The target is a DUF892 family protein from Halolamina, with this sequence: MLYDAVEADEEASPEAFHAAYFEELATVVAELGADTVVGGTGLDRATVEAIEAGDHPELTVEEASEVLSLAEGAPDADDIAWEARDHVLMGMTTAVVDVDTVARETDLDLDAKEIQQAIEGRLPTTLEQFAAIQAYVNARR

Our starting design is a 64-residue minibinder: REPILSQLVRLHLKRLVDRVKEKPSMRESAINRVRQILKRVEENYPGNKEIIKEIKEALAEVKS

Folding the sequences together gives this model.
């Protein structure tokens, strides 16, 4: 799921992580069909069709997790989102990188407090934001 | 550097303890994660007895 989308590539860019998330999403939509995904998530049809077509519409980690949860054997959406944030935090602990450093070194429109809230799951986080955080933390390991 | 590590570990432990309280079915995965944190801290920061003790206390808490 999201946190393992880019295997063993310590040099993966934010764009590579972001694209890999959408490859996972598109795979789920292709397997289940757009009608099933629309019916099983809070996403509108235009968004699901964009994912199916290989586009990258703006999604939150929560929205992406709803889609991924529909796959056979997947955890529920809440668990997927929680595990994704947990993995980022483990990476930050490994690299000894705090939220001030993440806010300073990523080109996000988030200050350190907002980064903290995003990691804690108290602030909605877009896949673009999450990819940038994940790529930075992964590169610092 | 070590103060930053302790801050991050404490945040992580709080998330894990709280998760098990809210969703007991996550207990086993939380236990495994706390063990991973403990192993890494013991290997890389064996002299930080305070944070190691806190990790062990969190491990006991998630098991209960």
């Amino acid at each position: 799921m999201l946190y393992d989308a880019v295997e063993a590539d310590e040099e993966a860019s934010p764009e590579a992580f972001h694209a890999a998330y959408f490859e996972e999403l598109a795979t789920v939509v292709a397997e289940l069909g757009a009608d099933t995904v629309v019916g099983g998530t809070g996403l509108d049809r235009a968004t699901v069709e964009a994912i199916e077509a290989g586009d990258h519409p703006e999604l939150t980690v929560e929205e992406a997790s709803e889609v991924l949860s529909l796959a056979e054997g997947a955890p529920d959406a809440d668990d997927i989102a929680w595990e994704a944030r947990d993995h980022v935090l483990m990476g930050m602990t490994t690299a000894v990188v705090d939220v001030d450093t993440v806010a300073r070194e990523t080109d996000l429109d988030l200050d350190a407090k907002e980064i903290q809230q995003a990691i804690e799951g108290r602030l909605p986080t877009t896949l673009e934001q999450f990819a940038a955080i994940q790529a930075y933390v992964n590169a610092r390991r | 550097r070590e103060p930053i590590l302790s801050q991050l570990v404490r945040l992580h432990l709080k998330r894990l303890v709280d998760r098990v309280k809210e969703k007991p079915s996550m207990r086993e995965s939380a236990i495994n994660r706390v063990r991973q944190i403990l192993k890494r801290v013991e290997e890389n920061y064996p002299g930080n007895k305070e944070i190691i003790k806190e990790i062990k206390e969190a491990l006991a808490e998630v098991k209960s």

At one end of the target site, the acidic D76, D78, D79, E83 and D86 surround W82. A more hydrophobic stretch follows, from L89 and M90 to V96, with Q116, I119 and E120 alongside. The binder meets this surface mainly with its first two helices. All structures and binding effects here come from computation, with nothing measured at the bench. We compare each mutant with the reference, the best design so far, beginning with the starting sequence.

We begin with H12M, in binder helix 1, and predicted affinity holds level. The histidine hydrogen-bonds to target D86 and rests against L89 and M90. Methionine gives up D86, keeps the hydrophobic neighbors and reaches T93, while binder R40 loses its packing against target T94. The gains and losses may simply balance, and H12 stays.

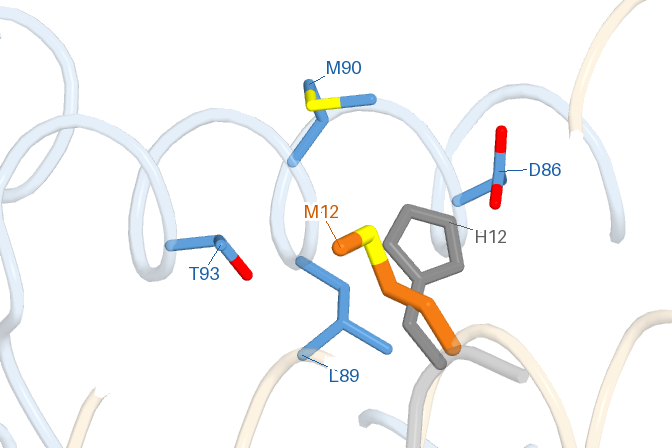
H12M beside target D86, L89, M90 and T93, with the old side chain in gray, the new one in orange and target residues in blue. The close-ups each come from a single predicted structure, whose polar contacts are dashed; the description keeps to bonds found in a majority of the models.

With K23Q, computed binding goes down. This lysine, in the loop after helix 1, forms salt bridges with target D76 and D79, whereas the neutral glutamine only grazes D79. That suggests the acidic end of the site rewards a positive charge more than polarity alone. We keep the lysine.

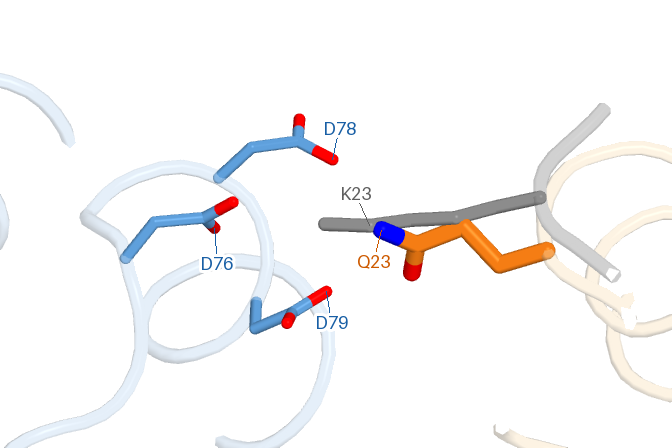
K23Q with target D76, D78 and D79.

Now R19K, in helix 1: predicted affinity falls sharply. Arginine bridges to target D78 and D79 while lying against W82. Lysine retains D79 and W82 but misses D78, and some extra contact between binder K23 and target D79 does not compensate. The charge is the same, so in this pose the likely advantage of arginine is its broad guanidinium group, which can span neighboring carboxylates.

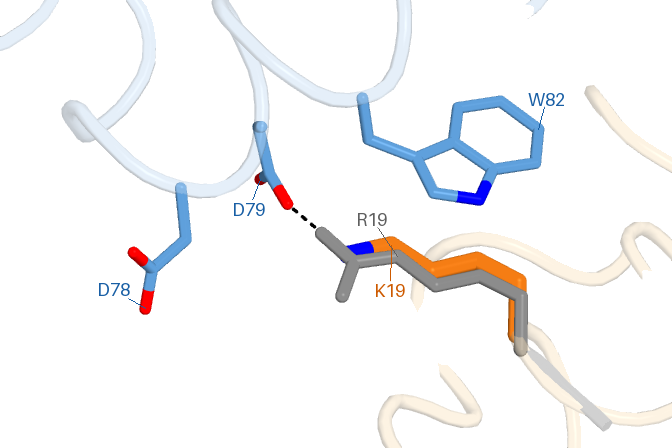
R19K with target D78, D79 and W82.

R15M performs about as well as the reference in silico. From helix 1, the arginine touches target W82 and E120 and hydrogen-bonds to the backbone of I119 and E120. Methionine exchanges these for nonpolar contact with L89 and I119. This arginine's polar contacts therefore seem replaceable, although the change is not adopted.

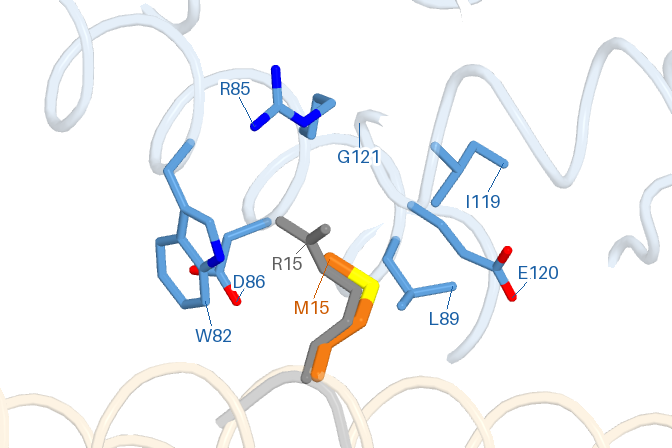
R15M among target W82, L89, I119 and E120.

In helix 2, R33F sends computed binding far down. The arginine pairs with target E83 and D86 and leans on M90. Phenylalanine only brushes D86 and M90, and a new contact between binder M26 and target W82 is no rescue. The probable cost is losing the salt bridges to a ring with little to offer an acid.

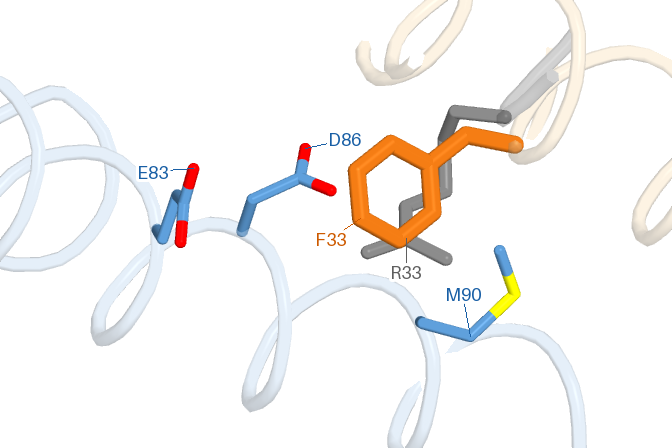
R33F with target E83, D86 and M90.

I4V, near the start of helix 1, leaves predicted affinity essentially unchanged. Valine is a carbon smaller than isoleucine, yet it sits against the same target residues, V96 and D98. Elsewhere, binder K23 gains a salt bridge to target D78. The extra carbon appears to matter little, and the reference stands.

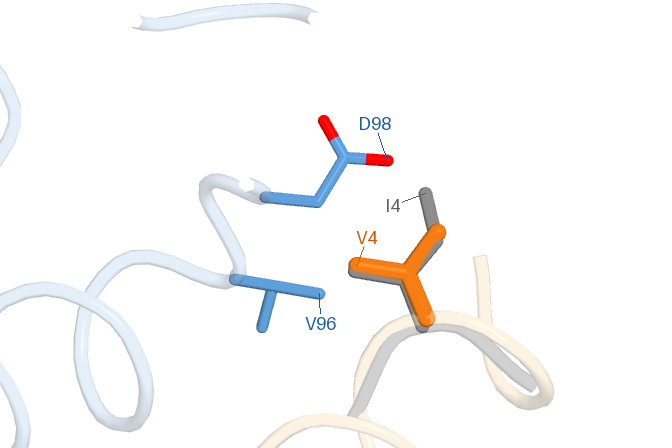
I4V next to target V96 and D98.

The R33Y mutant underperforms in silico. The salt bridges to target E83 and D86 disappear again, but tyrosine settles against W82 and E83 and hydrogen-bonds to the latter. Its hydroxyl may explain why the penalty is milder than with phenylalanine. Neither ring matches the arginine, which we retain.

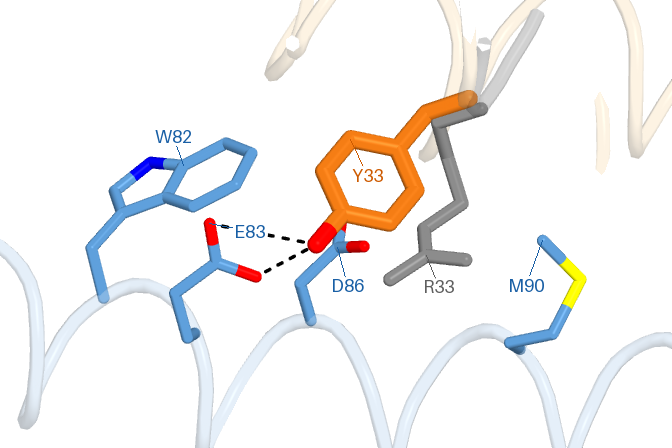
R33Y with target W82, E83, D86 and M90.

I4F+L8Y+L11Y puts three aromatic residues on helix 1, and computed binding hardly moves. F4 keeps target D98 but loses V96. Y8 also leaves V96, holds M92, reaches D98, V99 and Q116, and hydrogen-bonds to the V99 backbone. Y11 meets L89 and E120, just as leucine does. Among the knock-on effects, binder R15 gains a salt bridge to target D86, while binder L5 and L16 lose their packing. The contacts are rearranged for no net benefit, and none of these changes is kept.

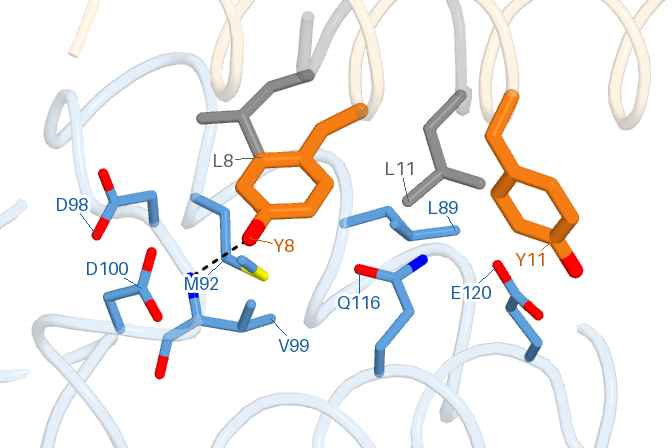
L8Y and L11Y with target L89, M92, D98, V99, Q116 and E120.

For Y45F, in a binder loop, predicted affinity is about the same. Tyrosine is at the fringe of target V96, and phenylalanine, lacking the hydroxyl, makes fuller contact with it. That peripheral adjustment is apparently too small to register, so our reference is still the starting design.

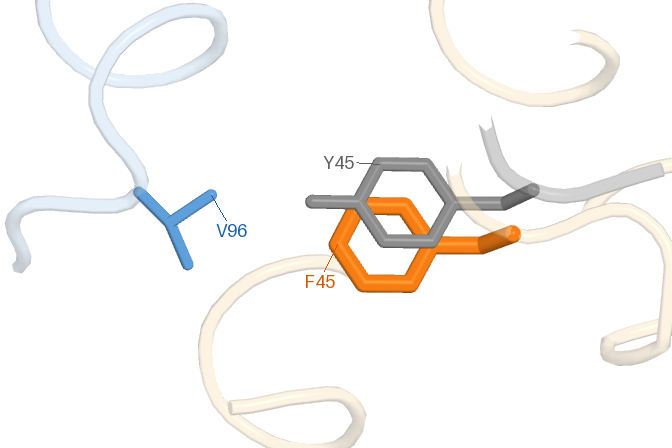
Y45F beside target V96.

Next is L11G, and predicted affinity rises. Leucine lies against target L89 and E120, while glycine makes no lasting contact. Binder R15 now meets target L89 and loses its hydrogen bond to the E120 backbone, and binder M26 gains target W82 and E83. Neighbors may be settling more comfortably, but the contacts do not clearly explain the gain, especially as glycine usually destabilizes a helix. This mutant becomes the reference.

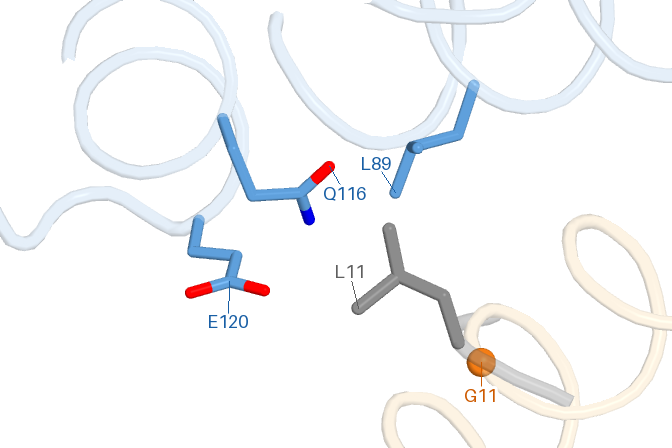
L11G with target L89, Q116 and E120.

On that background, R19D underperforms by a wide margin in silico. The salt bridges to target D78 and D79 vanish, leaving aspartate with a hydrogen bond to W82. Other contacts shuffle, with binder S29 gaining target W82 and binder R15 losing it. A short, negative side chain is presumably a poor partner for this acidic patch, and R19 stays.

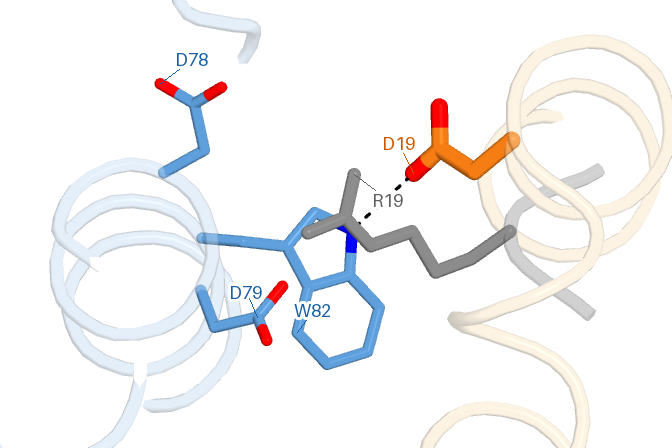
R19D with target D78, D79 and W82.

Computed binding goes down steeply with L16K, in helix 1. Like leucine, the lysine contacts target W82, and it even adds a salt bridge to D86. However, binder H12 loses its hydrogen bond to D86 and turns to the backbone of target L89 and M90, while binder R15 loses L89. Burying a charge beside the tryptophan and disturbing these neighbors may cost more than the salt bridge returns.

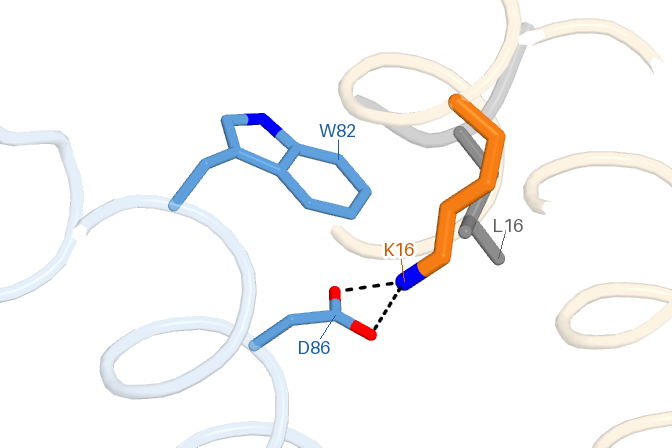
L16K with target W82 and D86.

R1Y+L5E+R19K comes out level with the reference in silico. Binder positions 1 and 5 both let go of target V96: Y1 finds no stable partner, and E5 lies against the similarly charged D98. K19 again keeps target D79 and W82 without D78. The whole binder shifts, with its L8 moving from V96 to L89 and Q116. R19K alone is very costly in the starting design, so the altered pose or background may be cushioning it, though we cannot say which change is responsible. The reference is unchanged.

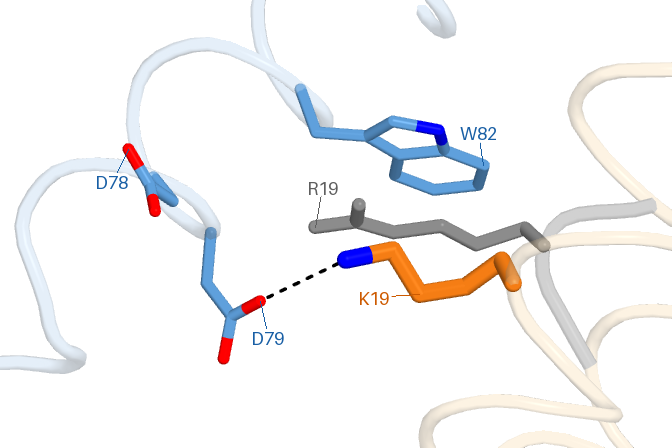
The R19K change of R1Y+L5E+R19K, with target D78, D79 and W82.

S29Y, in helix 2, outperforms the reference in silico. Serine offers a hydrogen bond to target E83. Tyrosine spreads across W82, E83 and D86 and hydrogen-bonds to D86, and binder R15 picks up a hydrogen bond to the target I119 backbone. A ring tipped with a hydroxyl seems well suited to a tryptophan flanked by acids. We carry Y29 forward together with G11.

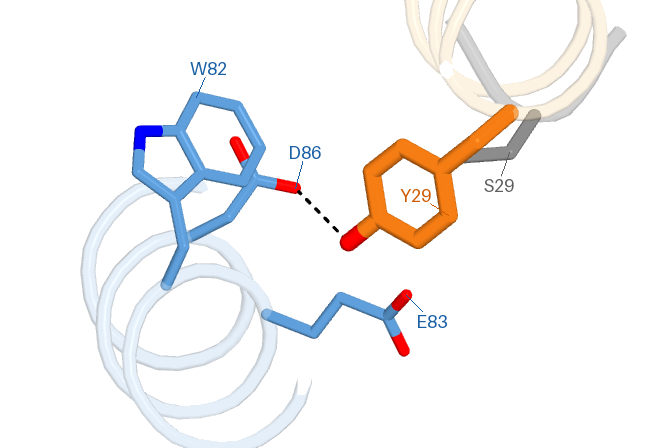
S29Y with target W82, E83 and D86.

Farther along helix 2, R40F makes no real difference to computed binding. Arginine touches target T94 and hydrogen-bonds to its backbone, and phenylalanine keeps only the packing. Binder L8 and R15 also lose contact with target D98 and L89, respectively. The hydrogen bond looks dispensable, but the mutant does not replace the reference.

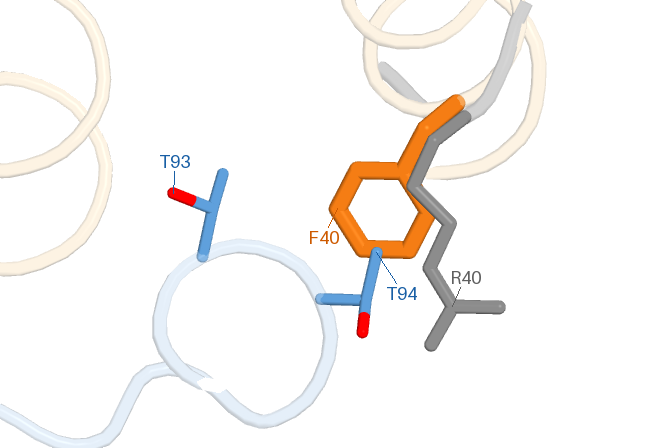
R40F beside target T93 and T94.

At the binder's N-terminus, R1S leaves predicted affinity steady. Arginine rests on target V96 and hydrogen-bonds to the A95 backbone, but it also sits near the target's positive R140. Serine just skims V96. Relief from repulsion might offset the lost contacts, or this end may simply contribute little. R1 remains.

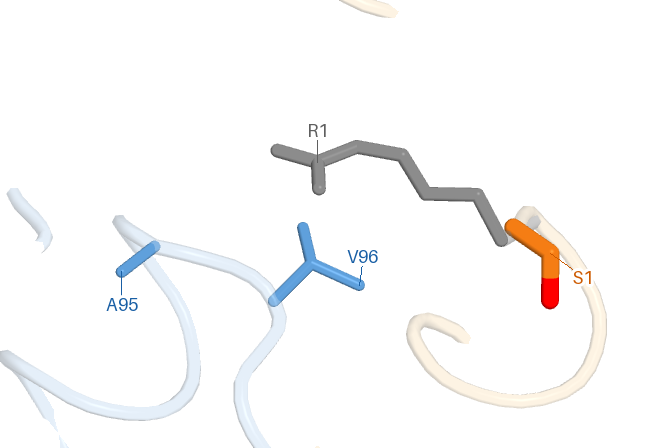
R1S beside target A95 and V96.

With G11W+R15L+R40F, computed binding goes up. Where glycine has no regular partner, tryptophan lies against target L89, V99, Q116, I119 and E120 and hydrogen-bonds to E120. L15 gives up the arginine's contacts with L89 and the I119 backbone and touches E120, while F40 stays on T94. Binder L8 trades target D98 for T93. The broad indole contact is a plausible source of the gain, perhaps with the shorter L15 making room, but no mutant isolates it. All three changes enter the reference.

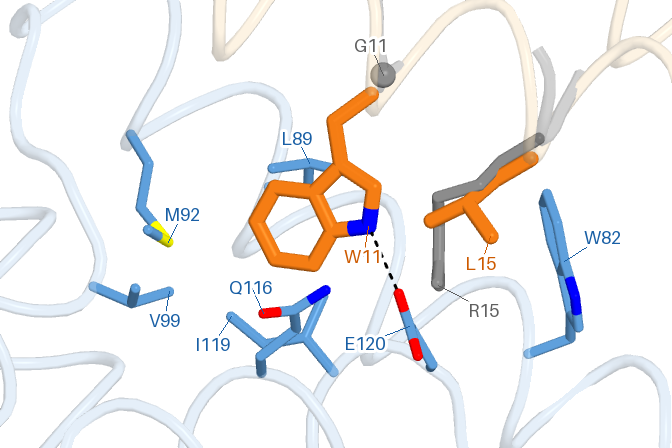
G11W and R15L among target W82, L89, V99, Q116, I119 and E120.

R1S+I4K+A60K neither raises nor lowers predicted affinity appreciably. S1 loses target V96, whereas K4 keeps the isoleucine's contacts with V96 and D98, presumably through its long aliphatic stem. Position 60, in binder helix 3, has no persistent target contact as either alanine or lysine. Binder L8 gains target V97 and binder H12 hydrogen-bonds to target T93, without evident benefit. We leave these changes behind.

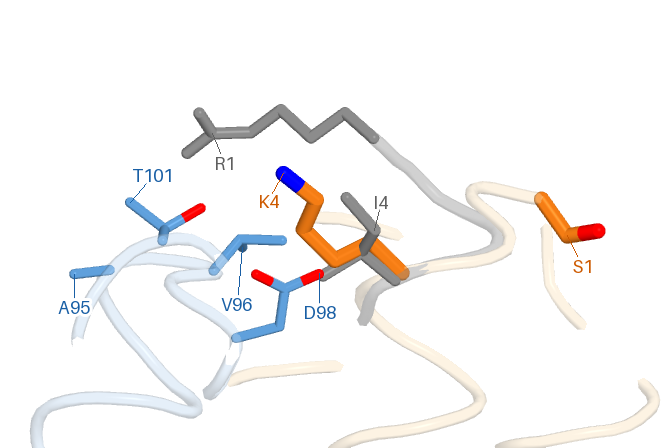
I4K and R1S with target A95, V96, D98 and T101.

The best design overall is thus the starting sequence with L11W+R15L+S29Y+R40F. It far outperforms the start in silico, and its interface is predicted with confidence. Here is its sequence: REPILSQLVRWHLKLLVDRVKEKPSMREYAINRVRQILKFVEENYPGNKEIIKEIKEALAEVKS

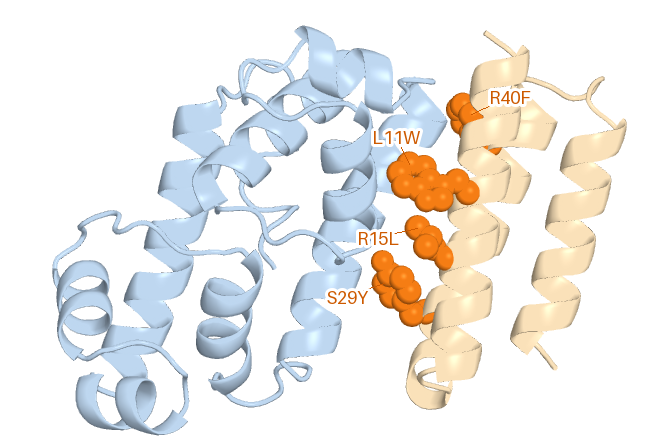
The final complex, with the target in pale blue, the binder in pale orange and the side chains that differ from the start as orange spheres.

So what does this target want from a binder? At its acidic end, the predictions favor positive side chains: binder R19 spanning target D78 and D79, K23 near D76 and D79, and R33 at D86. Around target W82, they favor a nonpolar leucine at binder position 16 and a tyrosine at 29, which supplies both packing and a hydrogen bond. Toward target L89, I119 and E120, the preferred combination is a large tryptophan at 11 with leucine at 15, seen only together with F40.

Along the hydrophobic stretch, binder L8, H12 and I37 cover target residues from L89 to V96, though L8 and I37 are never varied alone. Binder positions 1, 4, 12, 15, 40 and 45 each tolerate the single changes tried, so they appear to allow some freedom.

The predictions argue against neutralizing binder K23, reversing the charge at 19 or assuming lysine can stand in there, replacing R33 with an aromatic ring, and putting lysine at 16. They favor keeping the salt bridges to the target's acidic patch intact and building well-fitted packing around them.